Side-chain substitutions in a nanobody against Immunity protein 53

The target was Immunity protein 53 from Chryseobacterium.

Target sequence: MITEQILVGSYVNVSEVRTKIDEQLLESINNGDIFEIEPIKLNGGWLNDFGFTQGPGYWRYDSSDSENVEIFISNDRVNKIHFNLKDEGYSQFDEEIQDVHMLQFLCFHRLKVMLSLKDS

Starting nanobody, numbered sequentially like the target: EVQLVESGGGLVQPGGSLRLSCTASGMIRHILIMGWYRQAPGNQRELAATITPLGRTPYADSVKGRFTISRDKNTVYLQMNSLKPEDTAVYYCHLFAILPNGKTNHYWGQGTQVTVSS

Here is the predicted structure of the unmutated complex.
């Protein structure tokens, strides 16, 4: 269902239960086993728990002194996402990214950070 | 410790029926899949049927229409109708689950023999 952008450490719902994908589960998914997997929608609570700092109308995560991501979200709907990258500059994604695992995927590939809940 | 206890196997004539059951015990946070695999002598273990918590039930083509998988909490059942000699195998219960520590694991039963012979 949503397997193309799932990594070890991704958060999704499996059979309506919040689940952090581990290596065995990812392997089982990639081998074609049938699961009831659904995305989890982003909200301020997830961003807070991922370590984002809240600003006026946006949330910010600094991966380093020179790289960050800003998420513009209201009423639990992402309006846009800005990445500021040291060597590649500024890039933007509009409304197409609404899910926890998708944000994790983008941050992993662009910031080299796998967003994780603190009490894992 | 998670354990699977199977029952219901035996000897039956072609065209007969058997019902297998398997109960998972131990500390399980969430069941991801339960199911049945089978292994005939000299062959690889192969999937017969699985069931997900929200009720998806994939079947192997060789058993579709004859076998029915169902689940009640931590117990999975396999109703096997219209049995054929080629269904003769050891049937293994399978569990894939999330444990209380958040990790996933696979568990297998000891196996129960099903023999379809006149």
């Amino acid at each position: 269902m949503i397997t193309e952008q799932i990594l070890v450490g991704s958060y999704v719902n499996v059979s309506e239960v919040r689940t952090k994908i581990d290596e065995q589960l990812l392997e089982s998914i990639n081998n074609g086993d049938i699961f009831e997997i659904e995305p989890i929608k982003l909200n301020g609570g997830w961003l807070n728990d991922f370590g984002f700092t809240q600003g006026p109308g946006y949330w910010r995560y600094d991966s380093s002194d020179s790289e960050n991501v800003e998420i513009f979200i209201s009423n639990d709907r992402v309006n846009k996402i800005h990445f500021n990258l040291k060597d590649e500059g500024y890039s933007q994604f509009d409304e197409e990214i609404q899910d926890v695992h998708m944000l994790q995927f983008l941050c992993f590939h662009r910031l080299k950070v796998m967003l994780s809940l603190k009490d894992s | 410790e998670v354990q699977l206890v199977e029952s219901g196997g035996g000897l039956v004539q072609p065209g007969g029926s058997l019902r297998l059951s398997c109960t998972a015990s131990g500390m399980i946070r969430h069941i991801l899949i339960m199911g049945w695999y089978r292994q005939a002598p000299g062959n690889q273990r192969e999937l017969a049927a699985t069931i997900t918590p929200l009720g998806r039930t994939p079947y192997a083509d060789s058993v579709k229409g004859r076998f029915t998988i169902s689940r009640d909490k931590n117990t999975v059942y396999l109703q096997m109708n219209s049995l054929k000699p080629e269904d003769t195998a050891v049937y293994y219960c399978h569990l894939f689950a999330i444990l209380p520590n958040g990790k996933t694991n696979h568990y297998w039963g000891q196996g129960t023999q099903v023999t379809v012979s006149s």

All structures and binding effects were predictions drawn from computer-generated interfaces, not measurements.

For the first candidate, carrying L32F and P58M, the predicted affinity declined sharply. In the starting binder, Leu32 of CDR1 lay against the target's Val14 and Leu25, and Pro58 of CDR2 against its Ile34. The variant could not be placed reliably on the target. Either larger side chain may have crowded its site, and the starting design remained the current lead.

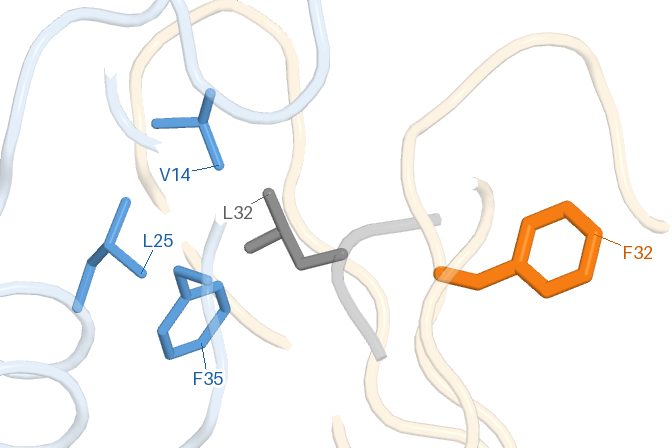
L32F beside target Val14, Leu25 and Phe35, with the old side chain gray, the new one orange and the target's residues blue. In every panel, a dashed line is a polar contact in that particular model; the discussion ignores those that don't recur across predictions.

With P58L and H106S, the binder was expected to bind less tightly. Leu58 kept proline's contact with the target's Ile34, and Ser106 in CDR3, like the histidine, only grazed target Gln24. Binder Leu32 gained contact with Phe35, but the backbones of binder Gly55 and Thr104 lost hydrogen bonds to Glu36 and Gln24, respectively. Those losses may explain the decline, although neither substitution could be singled out.

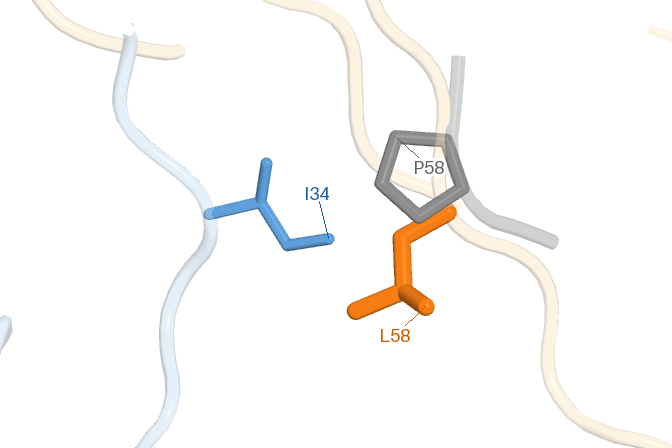
P58L beside target Ile34.

T52Q and T104D left the nanobody a much weaker predicted binder, without a dependable binding mode. Its Thr52, in CDR2, had rested against the target's Glu36 and hydrogen-bonded to it. Its Thr104, in CDR3, had bonded to target Asp22 through both side chain and backbone, and to Gln24 through the backbone. An aspartate here could repel Asp22, while glutamine might be too long to replace Thr52.

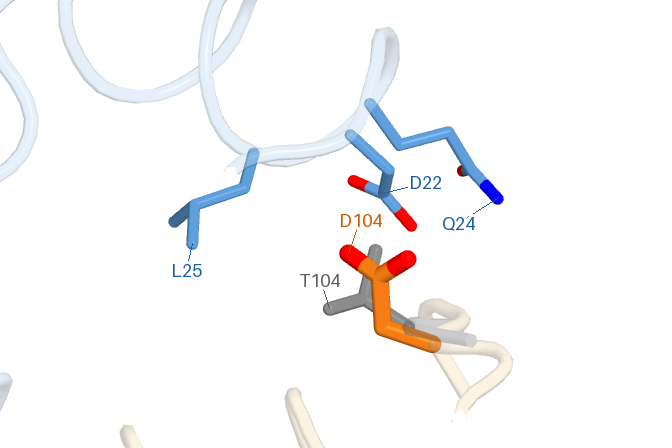
T104D overlaid on the earlier pose, near target Asp22, Gln24 and Leu25.

The takeaway for P58A and T104K was that predicted binding deteriorated greatly. No trustworthy complex emerged. Alanine offered the target's Ile34 less surface than proline had. Lysine might seem a natural partner for target Asp22, but its long, flexible chain is a poor copy of threonine's short hydrogen-bonding arm. Either change could have been responsible.

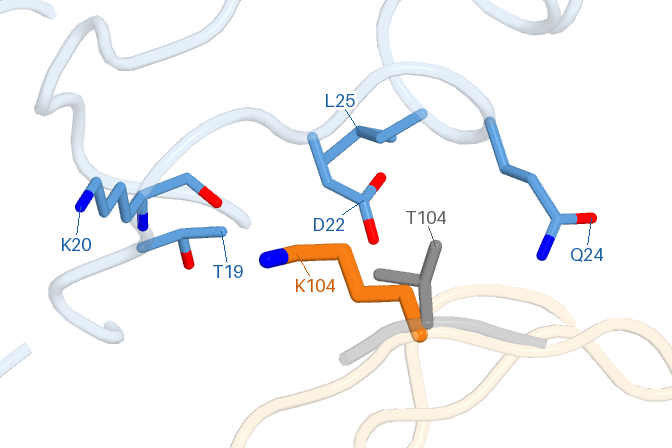
T104K overlaid on the earlier pose, among target Thr19, Lys20, Asp22, Gln24 and Leu25.

For the L32M variant, the computed affinity declined. Methionine preserved leucine's contacts with the target's Val14 and Leu25 and also reached Phe35. Meanwhile, binder Thr104 traded its backbone hydrogen bond with Gln24 for a bond to the backbone of Leu25. The contacts gave no clear reason for the decline, but they showed that touching more of a hydrophobic patch need not mean fitting it better.

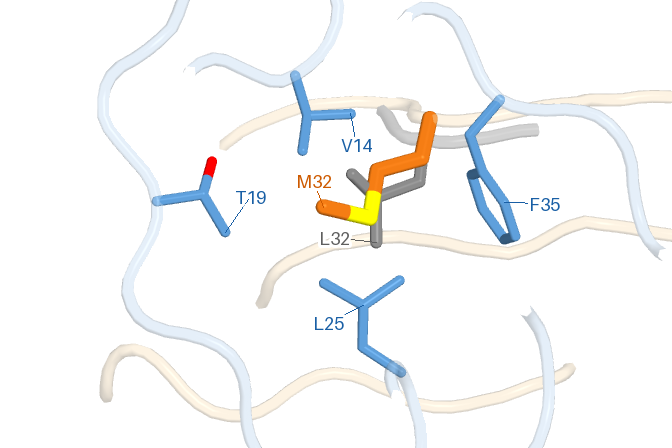
L32M among target Val14, Thr19, Leu25 and Phe35.

With I33V and T52I, the binder was expected to bind far less tightly, and its position on the target became uncertain. Ile33 of CDR1 had leaned on the target's Phe35, and valine shortened that side chain by one carbon. Isoleucine at binder position 52 removed the hydroxyl that had bonded to target Glu36, putting hydrocarbon next to a charged group. The two effects could not be separated.

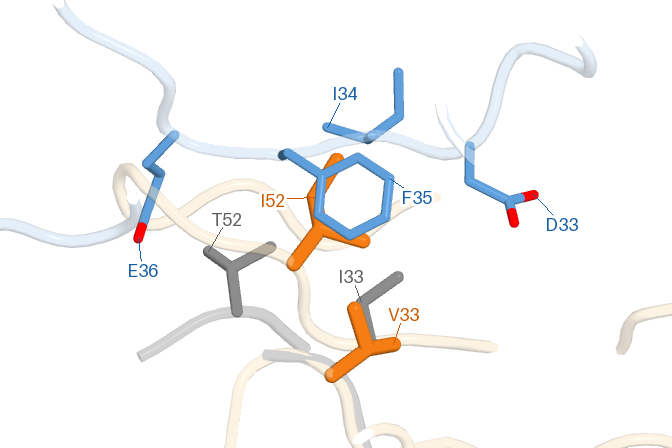
I33V and T52I overlaid on the earlier pose, beside target Asp33, Ile34, Phe35 and Glu36.

R56E made the nanobody a much weaker binder in the prediction, with no credible placement. Arg56 of CDR2 had lain against the target's Ile34 and Glu36 and hydrogen-bonded to the backbone of Phe35. Glutamate is shorter and cannot donate such a bond, and it probably brought an unfavorable negative charge close to Glu36.

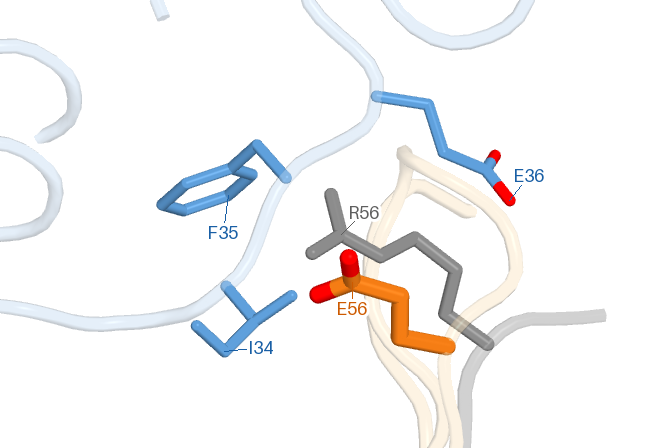
R56E overlaid on the earlier pose, near target Ile34, Phe35 and Glu36.

For R56S, the takeaway was that modelled binding deteriorated severely, again without a reliable complex. Serine is uncharged, so repulsion alone could not explain both results at this position. Arginine itself seemed to contribute, whether through its positive charge, its reach to the backbone of the target's Phe35 or its long stem against Ile34.

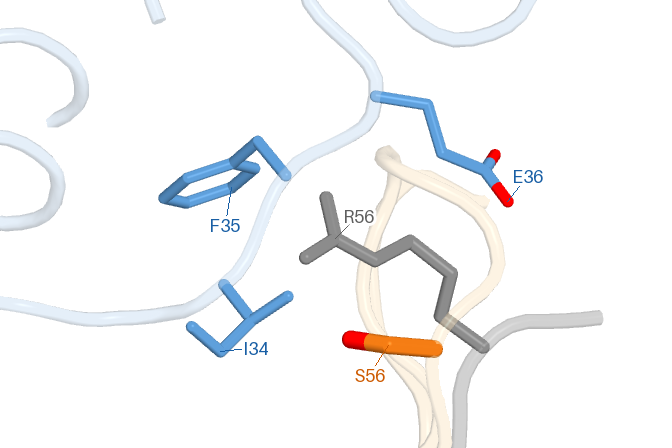
R56S overlaid on the earlier pose, near target Ile34, Phe35 and Glu36.

For the variant carrying L32F alone, the predicted affinity fell steeply. The ring kept contact with the target's Val14 and met Phe35 in place of Leu25, and the binder shifted. Its Thr52 lost both its hydrogen bond and its close contact with Glu36, and its Leu54 left Ser15. The bulky ring apparently displaced CDR2, so this substitution could have sufficed to spoil the first candidate.

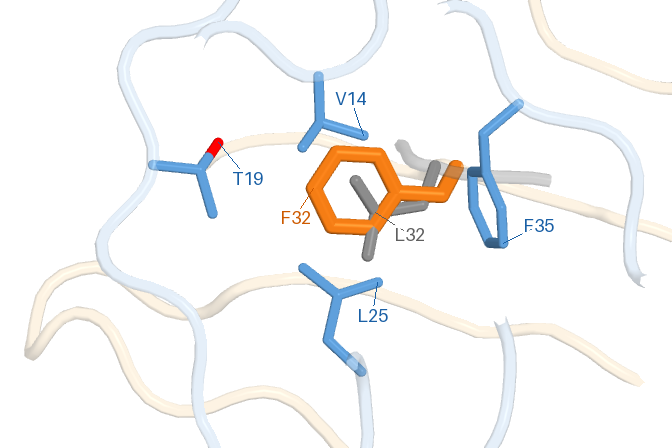
L32F among target Val14, Thr19, Leu25 and Phe35.

With T52S, the binder was expected to bind much less tightly, and no well-defined arrangement was found. Serine retained a hydroxyl that could in principle bond to the target's Glu36, lacking only threonine's methyl group. That methyl may have filled space at the interface or held the hydroxyl in the proper orientation.

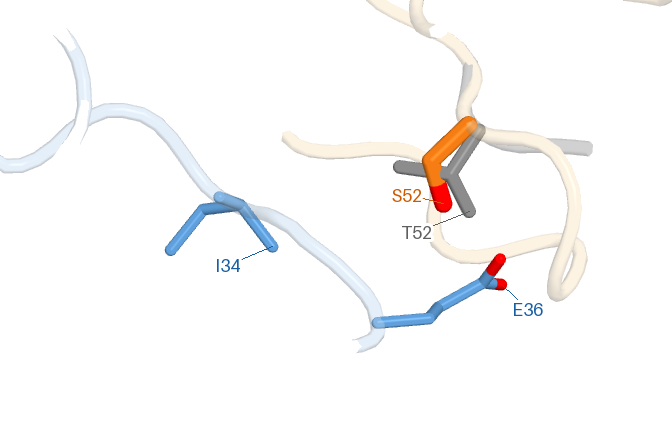
T52S overlaid on the earlier pose, beside target Ile34 and Glu36.

H30F left the nanobody a far weaker predicted binder that could not be positioned with certainty. His30 of CDR1 had touched the target's Val17 and hydrogen-bonded to the backbone of Val14, both in strand segments. Phenylalanine supplied a ring but no nitrogen for hydrogen bonding, which suggested that the polar character of histidine mattered.

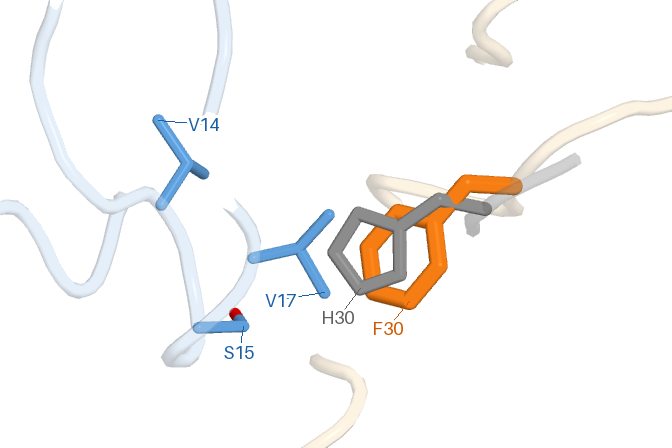
H30F beside target Val14, Ser15 and Val17.

The takeaway for N105Y was that predicted binding improved. Both asparagine and tyrosine at this CDR3 position only brushed the target's Gln24, so direct contacts did not explain the gain. The larger side chain may have steadied the loop that carries Thr104. This candidate became the current lead.

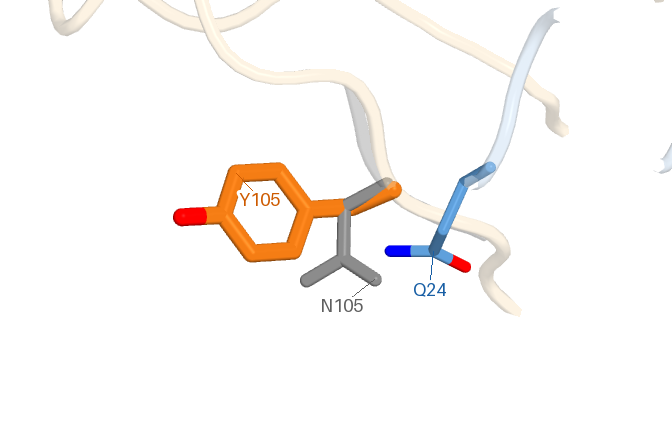
N105Y beside target Gln24.

For the variant adding L32I and L54F, the computed affinity improved. Binder Ile32 met the target's Val14 and Phe35, where leucine had met Val14 and Leu25. Phe54 in CDR2 kept leucine's contacts with target Ser15, Glu16 and Glu36, along with the backbone hydrogen bond to Glu36. Elsewhere, binder His30 gained contact and a hydrogen bond with Ser15, and Thr52 came to rest against Phe35 instead of Glu36 while still bonding to the glutamate. Binder Gly55 lost its bond to Glu36, and Phe96 its contact with Phe35.

Isoleucine may have suited the hydrophobic patch without a ring's bulk, while Phe54 may have covered the target's loops more fully. Neither could be credited alone, and both joined N105Y in the current lead.

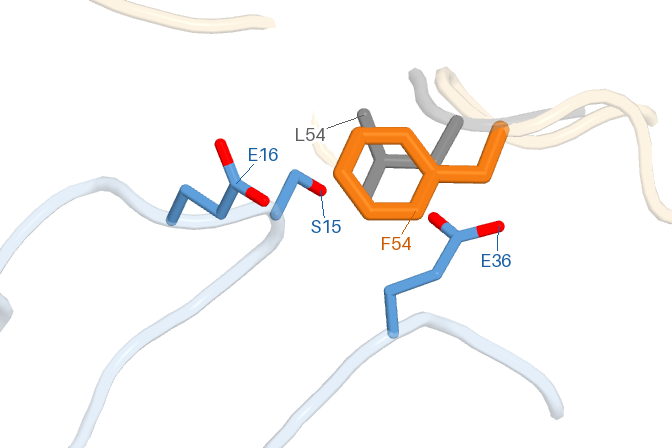
L54F beside target Ser15, Glu16 and Glu36.

With P53G and F54S, the binder was expected to bind less tightly than the current lead. Its Pro53 had sat against the target's Ser15, whereas glycine only skimmed Ser15 and Glu36. Ser54 kept the backbone bond to Glu36 and added a side-chain bond, but gave up the contacts with Ser15 and Glu16. Binder Arg56 also left Ile34. The new hydrogen bond apparently did not repay the lost surface and, perhaps, the lost rigidity of proline.

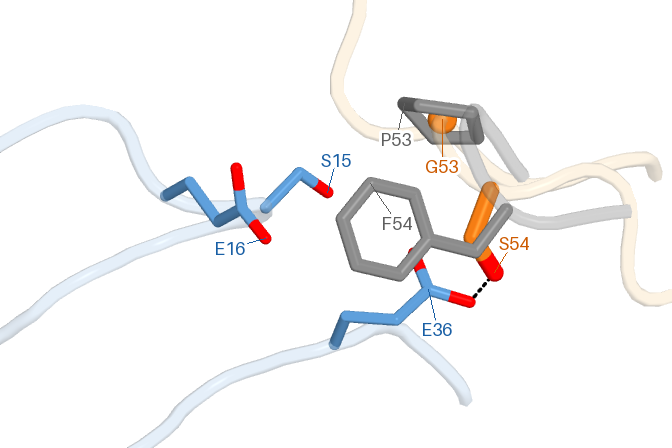
F54S and P53G beside target Ser15, Glu16 and Glu36.

T104I made the nanobody a much weaker binder in the model, with no convincing placement. In the current lead, Thr104 nestled against the target's Asp22 and Leu25, hydrogen-bonding to Asp22 and to the backbone of Leu25. Isoleucine shares threonine's branching but is larger and has no hydroxyl. Together with the aspartate and lysine candidates, this suggested a need for a small, neutral hydrogen-bond donor.

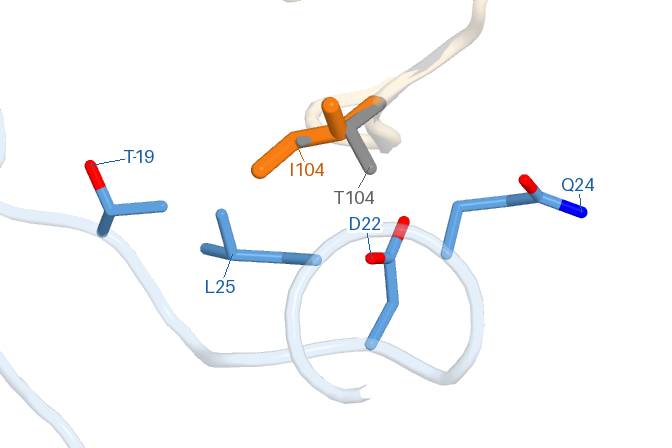
T104I overlaid on the earlier pose, among target Thr19, Asp22, Gln24 and Leu25.

For T52V and F96Y, the takeaway was that predicted binding deteriorated greatly, leaving the complex ill-defined. Valine matched threonine's shape but could not hydrogen-bond to the target's Glu36. Phe96 of CDR3 had lain against Gln24, Leu25 and Ser28 on a target helix, where tyrosine's hydroxyl may have lacked room. The blame could not be divided between them.

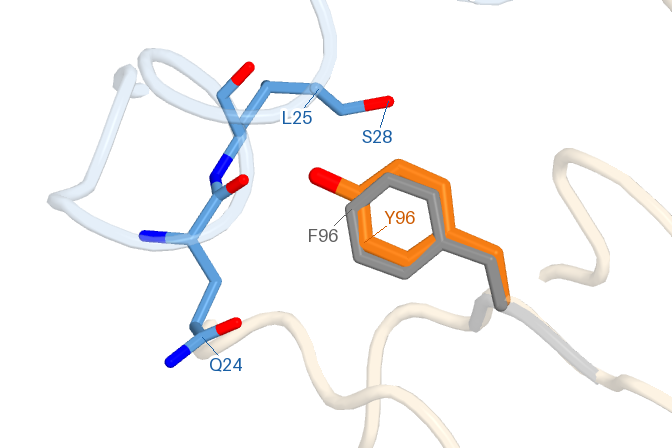
F96Y overlaid on the earlier pose, beside target Gln24, Leu25 and Ser28.

The best design overall carried L32I, L54F and N105Y. It was predicted to bind better than the starting nanobody, through a confidently modelled interface.

Final sequence: EVQLVESGGGLVQPGGSLRLSCTASGMIRHIIIMGWYRQAPGNQRELAATITPFGRTPYADSVKGRFTISRDKNTVYLQMNSLKPEDTAVYYCHLFAILPNGKTYHYWGQGTQVTVSS

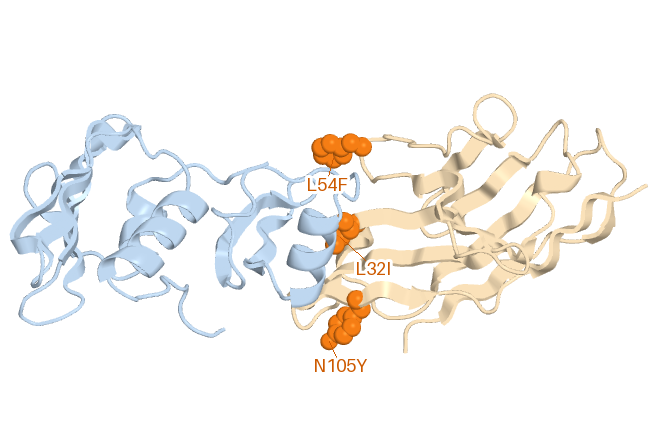
The final complex, with the target pale blue, the binder pale orange and the side chains that differ from the start shown as orange spheres.

The predictions favored a binder that covered the target's hydrophobic residues closely and placed polar groups precisely around them. Branched aliphatic side chains at binder positions 32 and 33 met Val14 and Phe35, Phe96 lay on the helix at Leu25, Ile98 touched Thr19, and Arg56 and Pro58 covered Ile34. Binder Pro53 and Phe54 covered the region around Ser15. Threonines at 52 and 104 hydrogen-bonded to the target's acidic Glu36 and Asp22, His30 to Ser15, and Arg29 to the backbone of Arg18. Tyrosine was favored at binder position 105 despite little direct contact.

The clearest changes to avoid, according to the predictions, were phenylalanine or methionine at binder position 32, phenylalanine in place of His30, and a short or acidic replacement for Arg56. Both threonines were best retained, since even serine at 52 or isoleucine at 104 was costly. The case for keeping Ile33, Pro53, Pro58 and Phe96 was less certain, because each was changed only alongside another residue.